# A minibinder against a Bacillaceae pyridine nucleotide-disulfide oxidoreductase

The binder covered a patch of loops and an adjoining helix near the C-terminal end of the target, a pyridine nucleotide-disulfide oxidoreductase from Bacillaceae. The loops offered acidic and polar groups around a phenylalanine, and the helix mixed charged and nonpolar side chains.

Target sequence: MIDTVIIGGGPAGLSAALVLGRGKRSVTLFDDANPRNQVTQHSHGYLTQDGVTPTQFRQKALADLRNYPSIKWEQQQVKAIEKRGDGTFKVKTEKTELVARKILLATGLKDVLPDVPDIHDYYGTSLFPCPFCDGWELKDQPLVVISENDHASMFTTLITNWSRDLVLATNGKSVLSTEQKEAFAARNIQVIEEKIQALKGKDGQLHQVQFTNGLVLERSAGFVTCTLKQASLLANRLGCKENENGGYETDGFGQTTVSGVYATGDMTMNQAPQLILAAADGSMVAASIVKALAFEDFETNVAVH

Starting binder, 76 residues: GMSIMDQAKEVNRMVQKGQLREAADLLEQMAREHPSYREALEEMAAYVRERLDAGTAKERNAIFMVLKYMFFALLI

This is the structural model for those sequences.
Amino acid sequence: MIDTVIIGGGPAGLSAALVLGRGKRSVTLFDDANPRNQVTQHSHGYLTQDGVTPTQFRQKALADLRNYPSIKWEQQQVKAIEKRGDGTFKVKTEKTELVARKILLATGLKDVLPDVPDIHDYYGTSLFPCPFCDGWELKDQPLVVISENDHASMFTTLITNWSRDLVLATNGKSVLSTEQKEAFAARNIQVIEEKIQALKGKDGQLHQVQFTNGLVLERSAGFVTCTLKQASLLANRLGCKENENGGYETDGFGQTTVSGVYATGDMTMNQAPQLILAAADGSMVAASIVKALAFEDFETNVAVH
Amino acid sequence: GMSIMDQAKEVNRMVQKGQLREAADLLEQMAREHPSYREALEEMAAYVRERLDAGTAKERNAIFMVLKYMFFALLI
Repeated sequence: MIDTVIIGGGPAGLSAALVLGRGKRSVTLFDDANPRNQVTQHSHGYLTQDGVTPTQFRQKALADLRNYPSIKWEQQQVKAIEKRGDGTFKVKTEKTELVARKILLATGLKDVLPDVPDIHDYYGTSLFPCPFCDGWELKDQPLVVISENDHASMFTTLITNWSRDLVLATNGKSVLSTEQKEAFAARNIQVIEEKIQALKGKDGQLHQVQFTNGLVLERSAGFVTCTLKQASLLANRLGCKENENGGYETDGFGQTTVSGVYATGDMTMNQAPQLILAAADGSMVAASIVKALAFEDFETNVAVH
Repeated sequence: GMSIMDQAKEVNRMVQKGQLREAADLLEQMAREHPSYREALEEMAAYVRERLDAGTAKERNAIFMVLKYMFFALLI
């Protein structure tokens, strides 16, 4: 029986494993470790790890974890988790079946991109979701902002911090007020409400945006508003309740509405989806799990009443 | 009785459900019951009472996150 099984090998899951391992707890972390789930080539804003690739981050983290013998890392997808009558959990992968005292879900979010032809060929290379992550590398370039919702004005305004040469493409949506359009026009920021017909470029590097009305603009990169959804249904299948933001509700110490099931990182949707914030949350939740296990052990190890 | 940890979890649940007055009341009760944490718990109660009109999920989440970090600092 394992003290904790962690599902997800991103920053939150890896950070949690480190804390649990230093807490003398047995840990099995399941991760598919598949780069196709990571669209960004380099991550920025994590001190000491600035510019790290997802693969590099994982390899450095695994080296740290190897110092703690109670931690086991497995490159496998978890297929099912079943809460047993005794409050323990049966965890199934294709190759493995384990019993755990606690479950820690660190399964993250999936980016849902706008319906724009070939956008996936550029996303992560020259089209990005976050100016805090990639704005420095794109500073003062001719950028396109692809945003279809009523946050488009605020998103575009924020991006002016890194480049003033912007075009806002709302891809067939009317989401700006007259006043907002006038404010952008006064700053030479064109708002295009026509649908995007094509993105043109080479090897993931954007060169042009073509619109259904025949307009063609040369843009070298850009930012895209994404919808975030849960990357995994495991929490849902366990009966974990969602909060109003689409994340999984926790008790403030990481436990979901299902006793013994914890959630950490981006899937809680309580904070910005940044690597350093996810890692910090993973550390906090792991400390809560260690405390819960220690208190449970103290109560059950009183064999004489 | 409920441990201070159980009370903290209940405060967090109340905030998430929009029961902000009840959360502030419980924080004040906790301050009376736990003298070692009195000043911090009174500050948390005042923080919540100043925001009783938080009507959106975003506003409630902001309160939840503040209390989460404060409880972590006090109890973990």

The binder's helix 1 lay along target residues T250 to F253. Its helix 4 and tail ran from target E244, past N270 and Q271, to the helix bearing D281, M284, A287 and K291. All structures and outcomes here were predicted by computation, and none was measured. Each trial mutated the best binder so far, the incumbent, and was compared with it.

## Trial 1: K9→R/M65→K/F72→Q

Binder K9 formed a salt bridge with target D251 and lay against F253. In helix 4, M65 touched target N270 and Q271, and F72 covered M284 and A287. The triple mutant ranked far worse and was dropped. It could not be placed reliably on the target. Arginine preserved the charge, so making two hydrophobic positions polar seemed the likelier cause, although no mutation was tested alone.

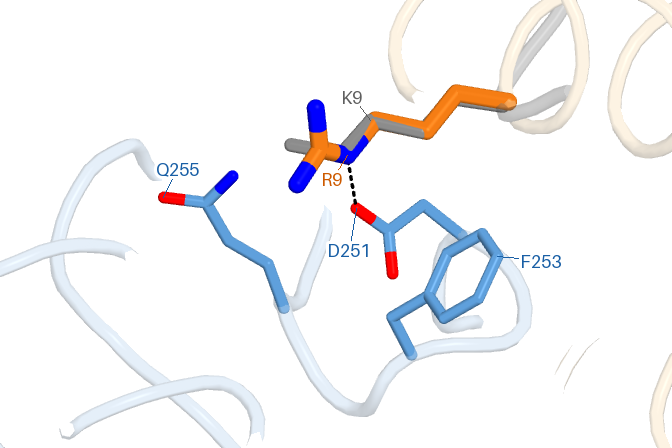
K9→R beside target D251, F253 and Q255, with the old side chain gray, the new one orange and target residues blue. Throughout, dashed lines are the polar contacts of just the one model drawn; a bond that most other predictions lack is treated as absent in the text.

## Trial 2: R60→T

R60, in binder helix 4, paired with target E244. Substituting threonine was computed to be unfavorable, and the starting design remained the incumbent. The binding mode became uncertain. Threonine is short and neutral, so the loss of the salt bridge was a plausible explanation.

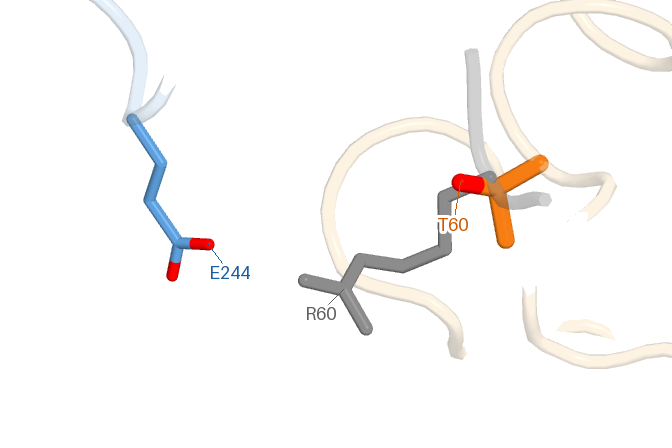
R60→T near target E244.

## Trial 3: A57→K/I76→F

Binder A57 rested against target E244, while the terminal I76 touched F253 and A287. This pair ranked about level with the incumbent and was not kept. K57 touched E244 without forming a salt bridge, and F76 extended the tail's reach to S288 and K291. Elsewhere, binder F72 traded target A287 for F253, N12 stopped packing against D251, and K68 left G252. The gains and losses may have cancelled.

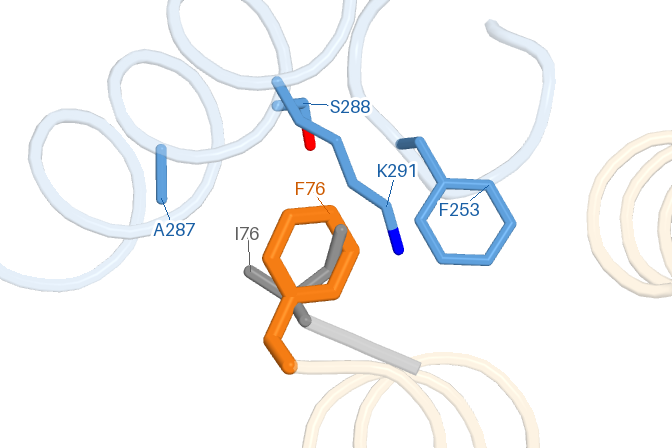
I76→F among target F253, A287, S288 and K291.

## Trial 4: N12→F/F72→H

N12, in binder helix 1, lay against target D251 and hydrogen-bonded to its backbone. F72 sat over target M284 and A287. Together the mutations ranked better, giving a new incumbent.

F12 gave up the hydrogen bond but spread across D251, G252 and F253, while H72 retained only M284. Binder Q16 gained contact with target E249, K68 moved off G252, and Y69 lost its hydrogen bond to Q271. Glycine leaves the backbone accessible to a flat ring, so F12 probably suited this loop, though its effect was not separated from that of H72.

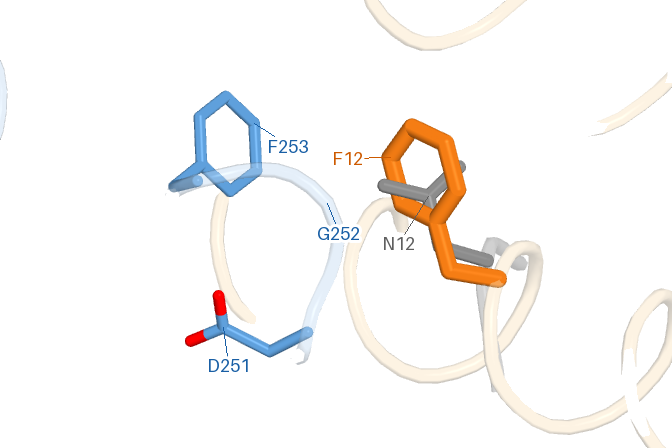
N12→F against target D251, G252 and F253.

## Trial 5: A57→T/M65→S

Both positions lay in binder helix 4, with A57 touching target E244 and M65 touching N270 and Q271. The change was computed to be strongly unfavorable and was discarded. No dependable complex emerged. Serine could hardly have filled the space of methionine, and both new residues favor helices less than those they replaced, so either packing or helix stability may have suffered.

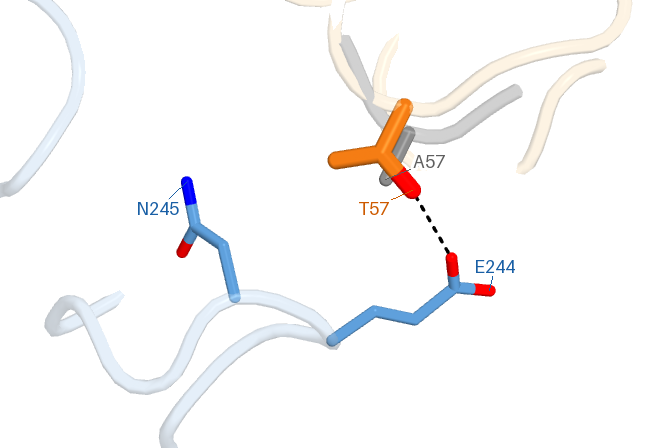
A57→T beside target E244 and N245.

## Trial 6: F64→Y/K68→S/I76→L

Binder F64 lay on target G252 and N270. K68 formed a salt bridge with D281 and touched M284, and I76 met F253, A287 and S288. The variant ranked far below the incumbent, which stayed. With no trustworthy pose to inspect, the cause was open. Serine removed the charge facing D281, and the tyrosine hydroxyl may have been hard to accommodate against the loop.

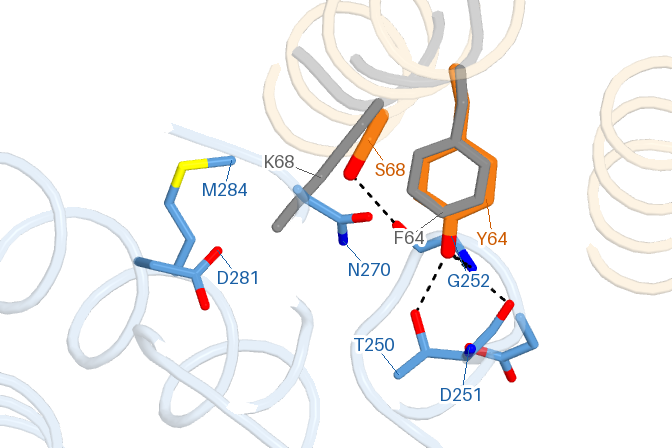
F64→Y and K68→S with target T250, D251, G252, N270, D281 and M284.

## Trial 7: R60→K/N61→Q/F71→L

Binder R60 paired with target E244, N61 hydrogen-bonded to both the backbone and side chain of N270, and F71 leaned on F253. These conservative replacements ranked worse and were set aside.

K60 kept the salt bridge. Q61 still touched N270 but hydrogen-bonded to the M269 backbone instead, and L71 only grazed F253. Binder Y69 recovered its bond to Q271. The shifted hydrogen bonding and thinner cover on F253 were both plausible costs.

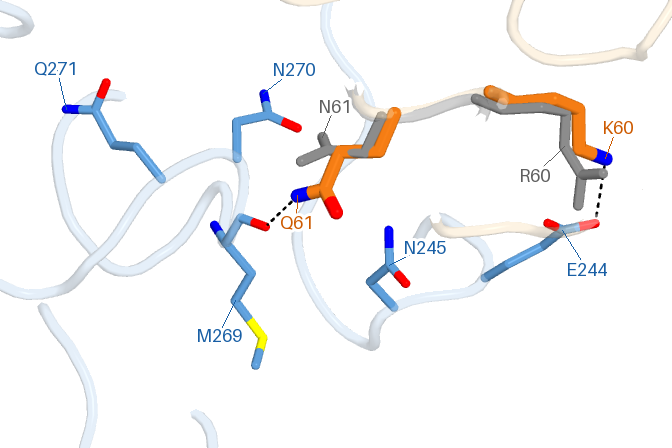
N61→Q and R60→K with target E244, N245, M269, N270 and Q271.

## Trial 8: K9→T

Binder K9 lay against target D251 and F253, its charge paired with the aspartate. Threonine was computed to be unfavorable, so lysine stayed. T9 still touched both residues but had no salt bridge, which suggested that the charge pair contributed beyond simple packing.

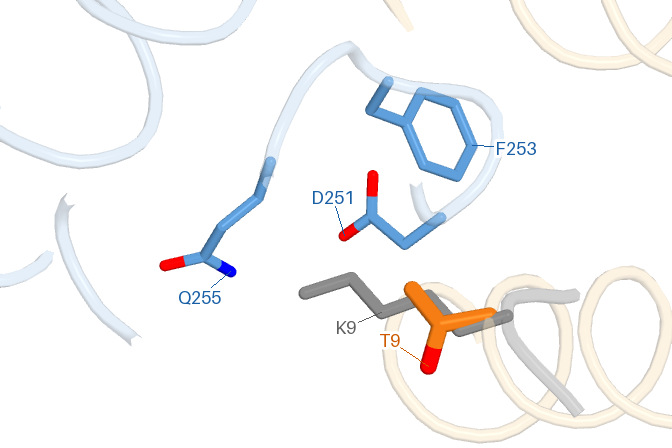
K9→T beside target D251, F253 and Q255.

## Trial 9: F64→Q/Y69→F/F71→H

Three aromatic residues of binder helix 4 changed: F64 on target G252 and N270, Y69 on M284, and F71 on F253. The result ranked much worse and was not carried forward. The prediction gave no reliable placement. Polar replacements at 64 and 71 may have weakened the hydrophobic face, but the removal of the Y69 hydroxyl could not be excluded.

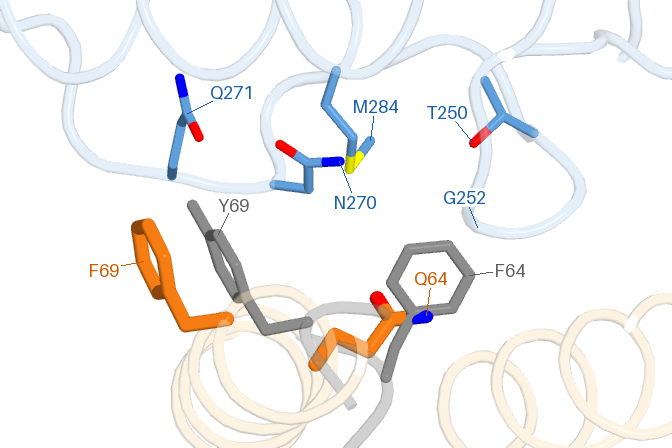
F64→Q and Y69→F with target T250, G252, N270, Q271 and M284.

## Trial 10: F12→L/A54→R/I76→F

Binder F12 spanned target D251 to F253, A54 sat in a loop without consistent target contact, and I76 touched F253, A287 and S288. The combination was computed to be highly unfavorable, leaving the incumbent in place. Its position on the target was unresolved. Because F76 had been tolerated in trial 3, suspicion fell more on the lost ring at 12 or the new loop arginine.

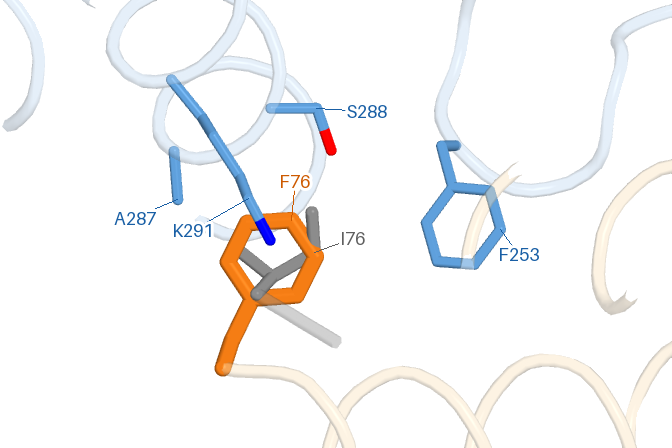
I76→F with target F253, A287, S288 and K291.

## Trial 11: K68→H

Binder K68 reached past target M284 to pair with D281. The histidine variant ranked worse and was dropped. H68 still touched M284 and made a hydrogen bond to the G252 backbone, but the salt bridge was gone. Binder Y69 regained its bond to Q271, while N61 lost its bond to the N270 side chain. A shorter, mostly neutral residue was apparently a poor substitute opposite the aspartate.

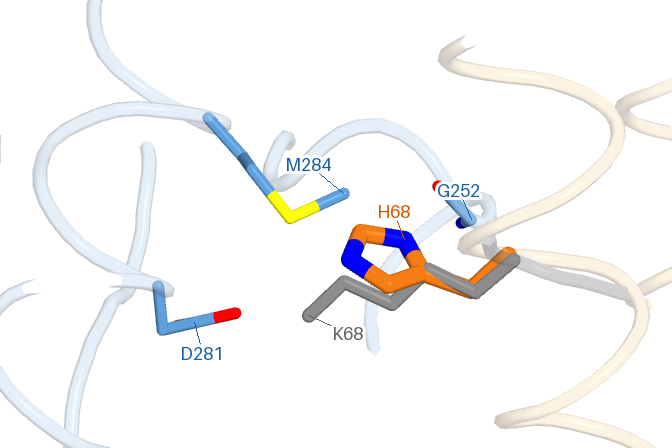
K68→H among target G252, D281 and M284.

## Trial 12: N61→S/F64→Q

Binder N61 hydrogen-bonded to target N270, and F64, a helical turn away, lay on N270 and G252. This pair fell far behind the incumbent in rank and was discarded. No credible binding mode remained. Both mutations altered residues facing N270, possibly loosening that loop's hold on helix 4. Q64 had also appeared in trial 9, but never alone.

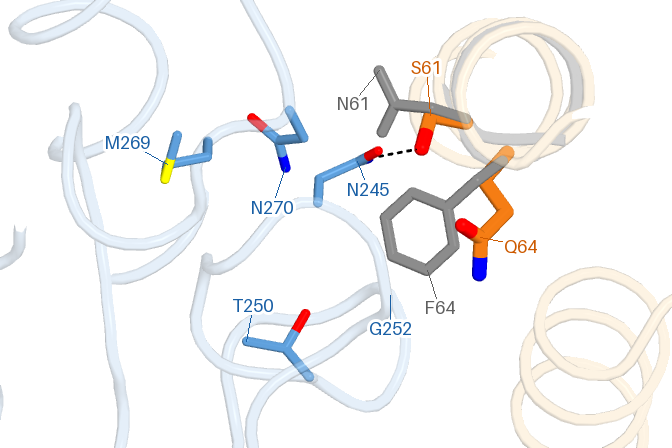
N61→S and F64→Q with target N245, T250, G252, M269 and N270.

## Trial 13: K17→Y/A57→W/I76→F

K17, in binder helix 1, had no consistent target partner. A57 touched only target E244, and I76 met F253, A287 and S288. The three mutations were computed to be favorable and entered the incumbent together.

Y17 lay against E249 and hydrogen-bonded to it, W57 covered N243, E244 and N245, and F76 added K291. Binder L75 gained contact with F253, while F64 lost N270. Larger rings probably helped by widening the interface at its edges. F76 had now appeared in level, much worse and better variants, so its own contribution remained unknown.

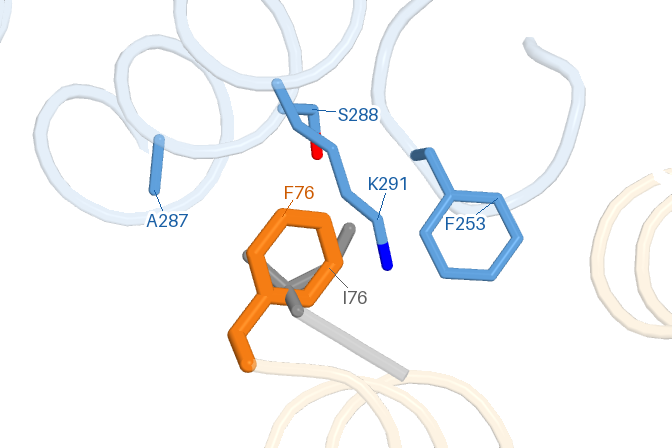
I76→F beside target F253, A287, S288 and K291.

## Trial 14: N61→Q

Binder N61 packed against target N270 and hydrogen-bonded to its backbone and side chain. Lengthening it by one methylene ranked worse, and asparagine was retained. Q61 kept the side-chain bond but lost the backbone bond and the packing. Since the amide was unchanged, length seemed to matter here, which may also have contributed to trial 7.

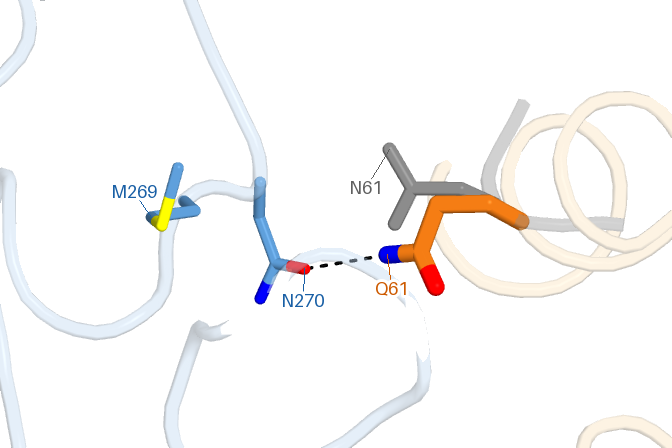
N61→Q near target M269 and N270.

## Trial 15: F12→M/R60→Y

Binder F12 covered target D251, G252 and F253, and R60 formed the salt bridge with E244. The double mutation was computed to be unfavorable and was not adopted. M12 kept D251 and G252 but missed F253, which binder L75 also stopped touching. Y60 found no lasting partner. Either the reduced cover on F253 or the missing charge pair could have explained the result.

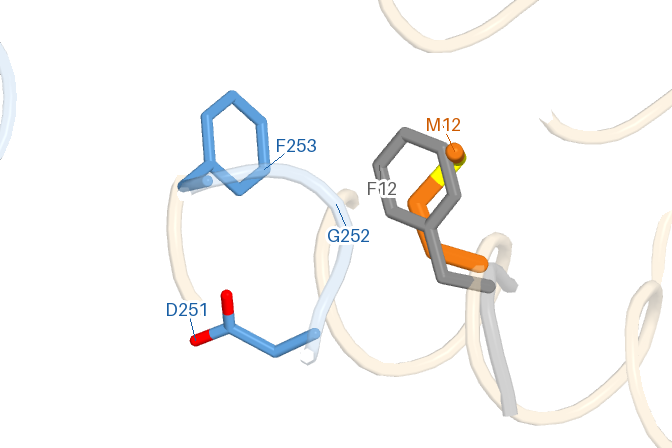
F12→M against target D251, G252 and F253.

## Trial 16: M5→W

M5, near the start of binder helix 1, touched only target F253 in the incumbent. Tryptophan ranked better and was kept. W5 contacted both F253 and K291, although the backbone of binder L75 lost its hydrogen bond to K291. The broad indole probably packed well enough between the phenyl ring and the lysine's aliphatic chain to outweigh that loss.

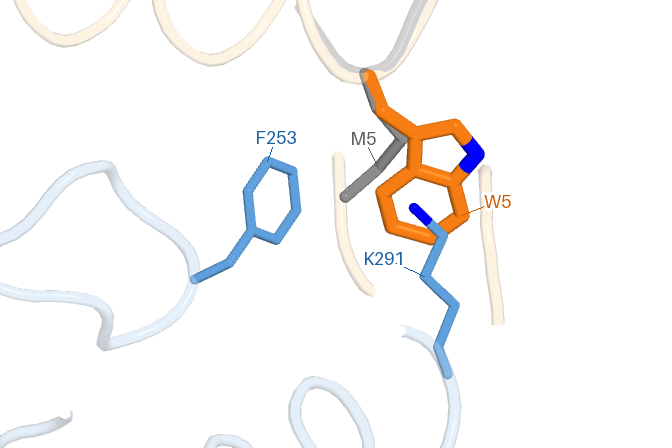
M5→W beside target F253 and K291.

## Trial 17: M70→R

M70, in binder helix 4, made no persistent contact with the target. Arginine was computed to be favorable here and joined the incumbent. R70 had no persistent target contact either, so the interface contacts did not explain the gain.

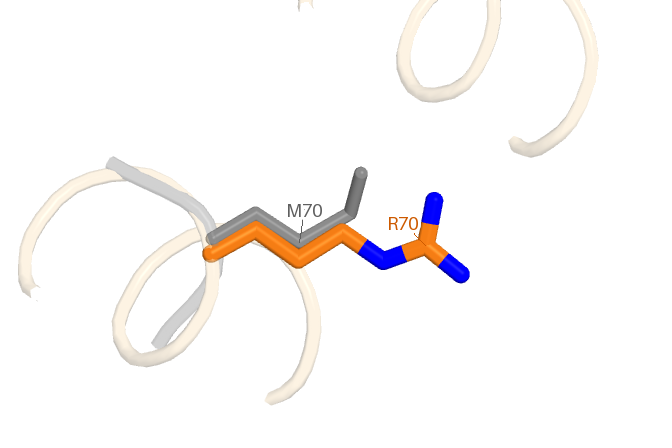
M70→R, with no target residue close enough to be drawn.

## The final design

The best design overall came from trial 17 and carried M5→W/N12→F/K17→Y/A57→W/M70→R/F72→H/I76→F.

Final sequence: GMSIWDQAKEVFRMVQYGQLREAADLLEQMAREHPSYREALEEMAAYVRERLDAGTWKERNAIFMVLKYRFHALLF

It ranked far better than the start, with a confidently predicted interface. In this model, binder W5 also reached target F295, Y17 hydrogen-bonded to K241 as well as E249, and Y69 again bonded to Q271.

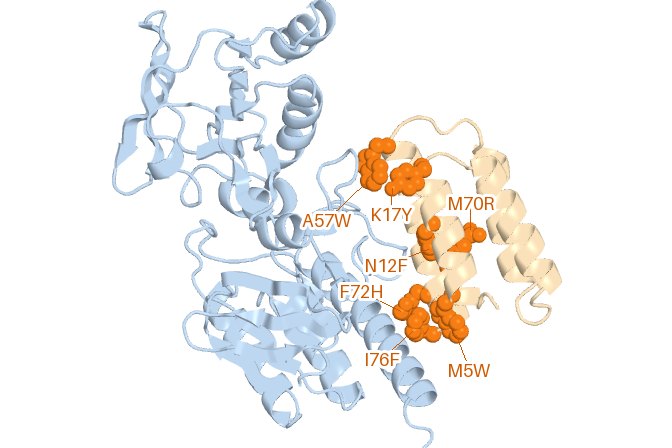
The whole final complex, with the target pale blue, the binder pale orange and side chains that differ from the start as orange spheres.

## What the predictions favored on this target

The predictions favored hydrophobic cover around target F253, supplied by binder W5, A8, F12, F71, L75 and F76. Large rings also suited the edges, with Y17 at target E249 and W57 at N243 to N245. Of the added rings, only W5 was tested alone.

Long, positively charged side chains were preferred opposite the target's acids: K9 at D251, R60 at E244 and K68 at D281. Single mutations to shorter, largely neutral residues ranked worse at each. Opposite target N270, position 61 favored asparagine over the longer glutamine.

Binder F64 on target G252 and M65 on N270 and Q271 looked best left alone, since every variant that changed either ranked far worse, though always alongside other mutations. Y69 and H72 covered target M284, and position 70 favored arginine over methionine for reasons the contacts left unclear. Overall, the predictions argued against removing the salt bridges, thinning the cover on F253, or making the middle of helix 4's binding face more polar.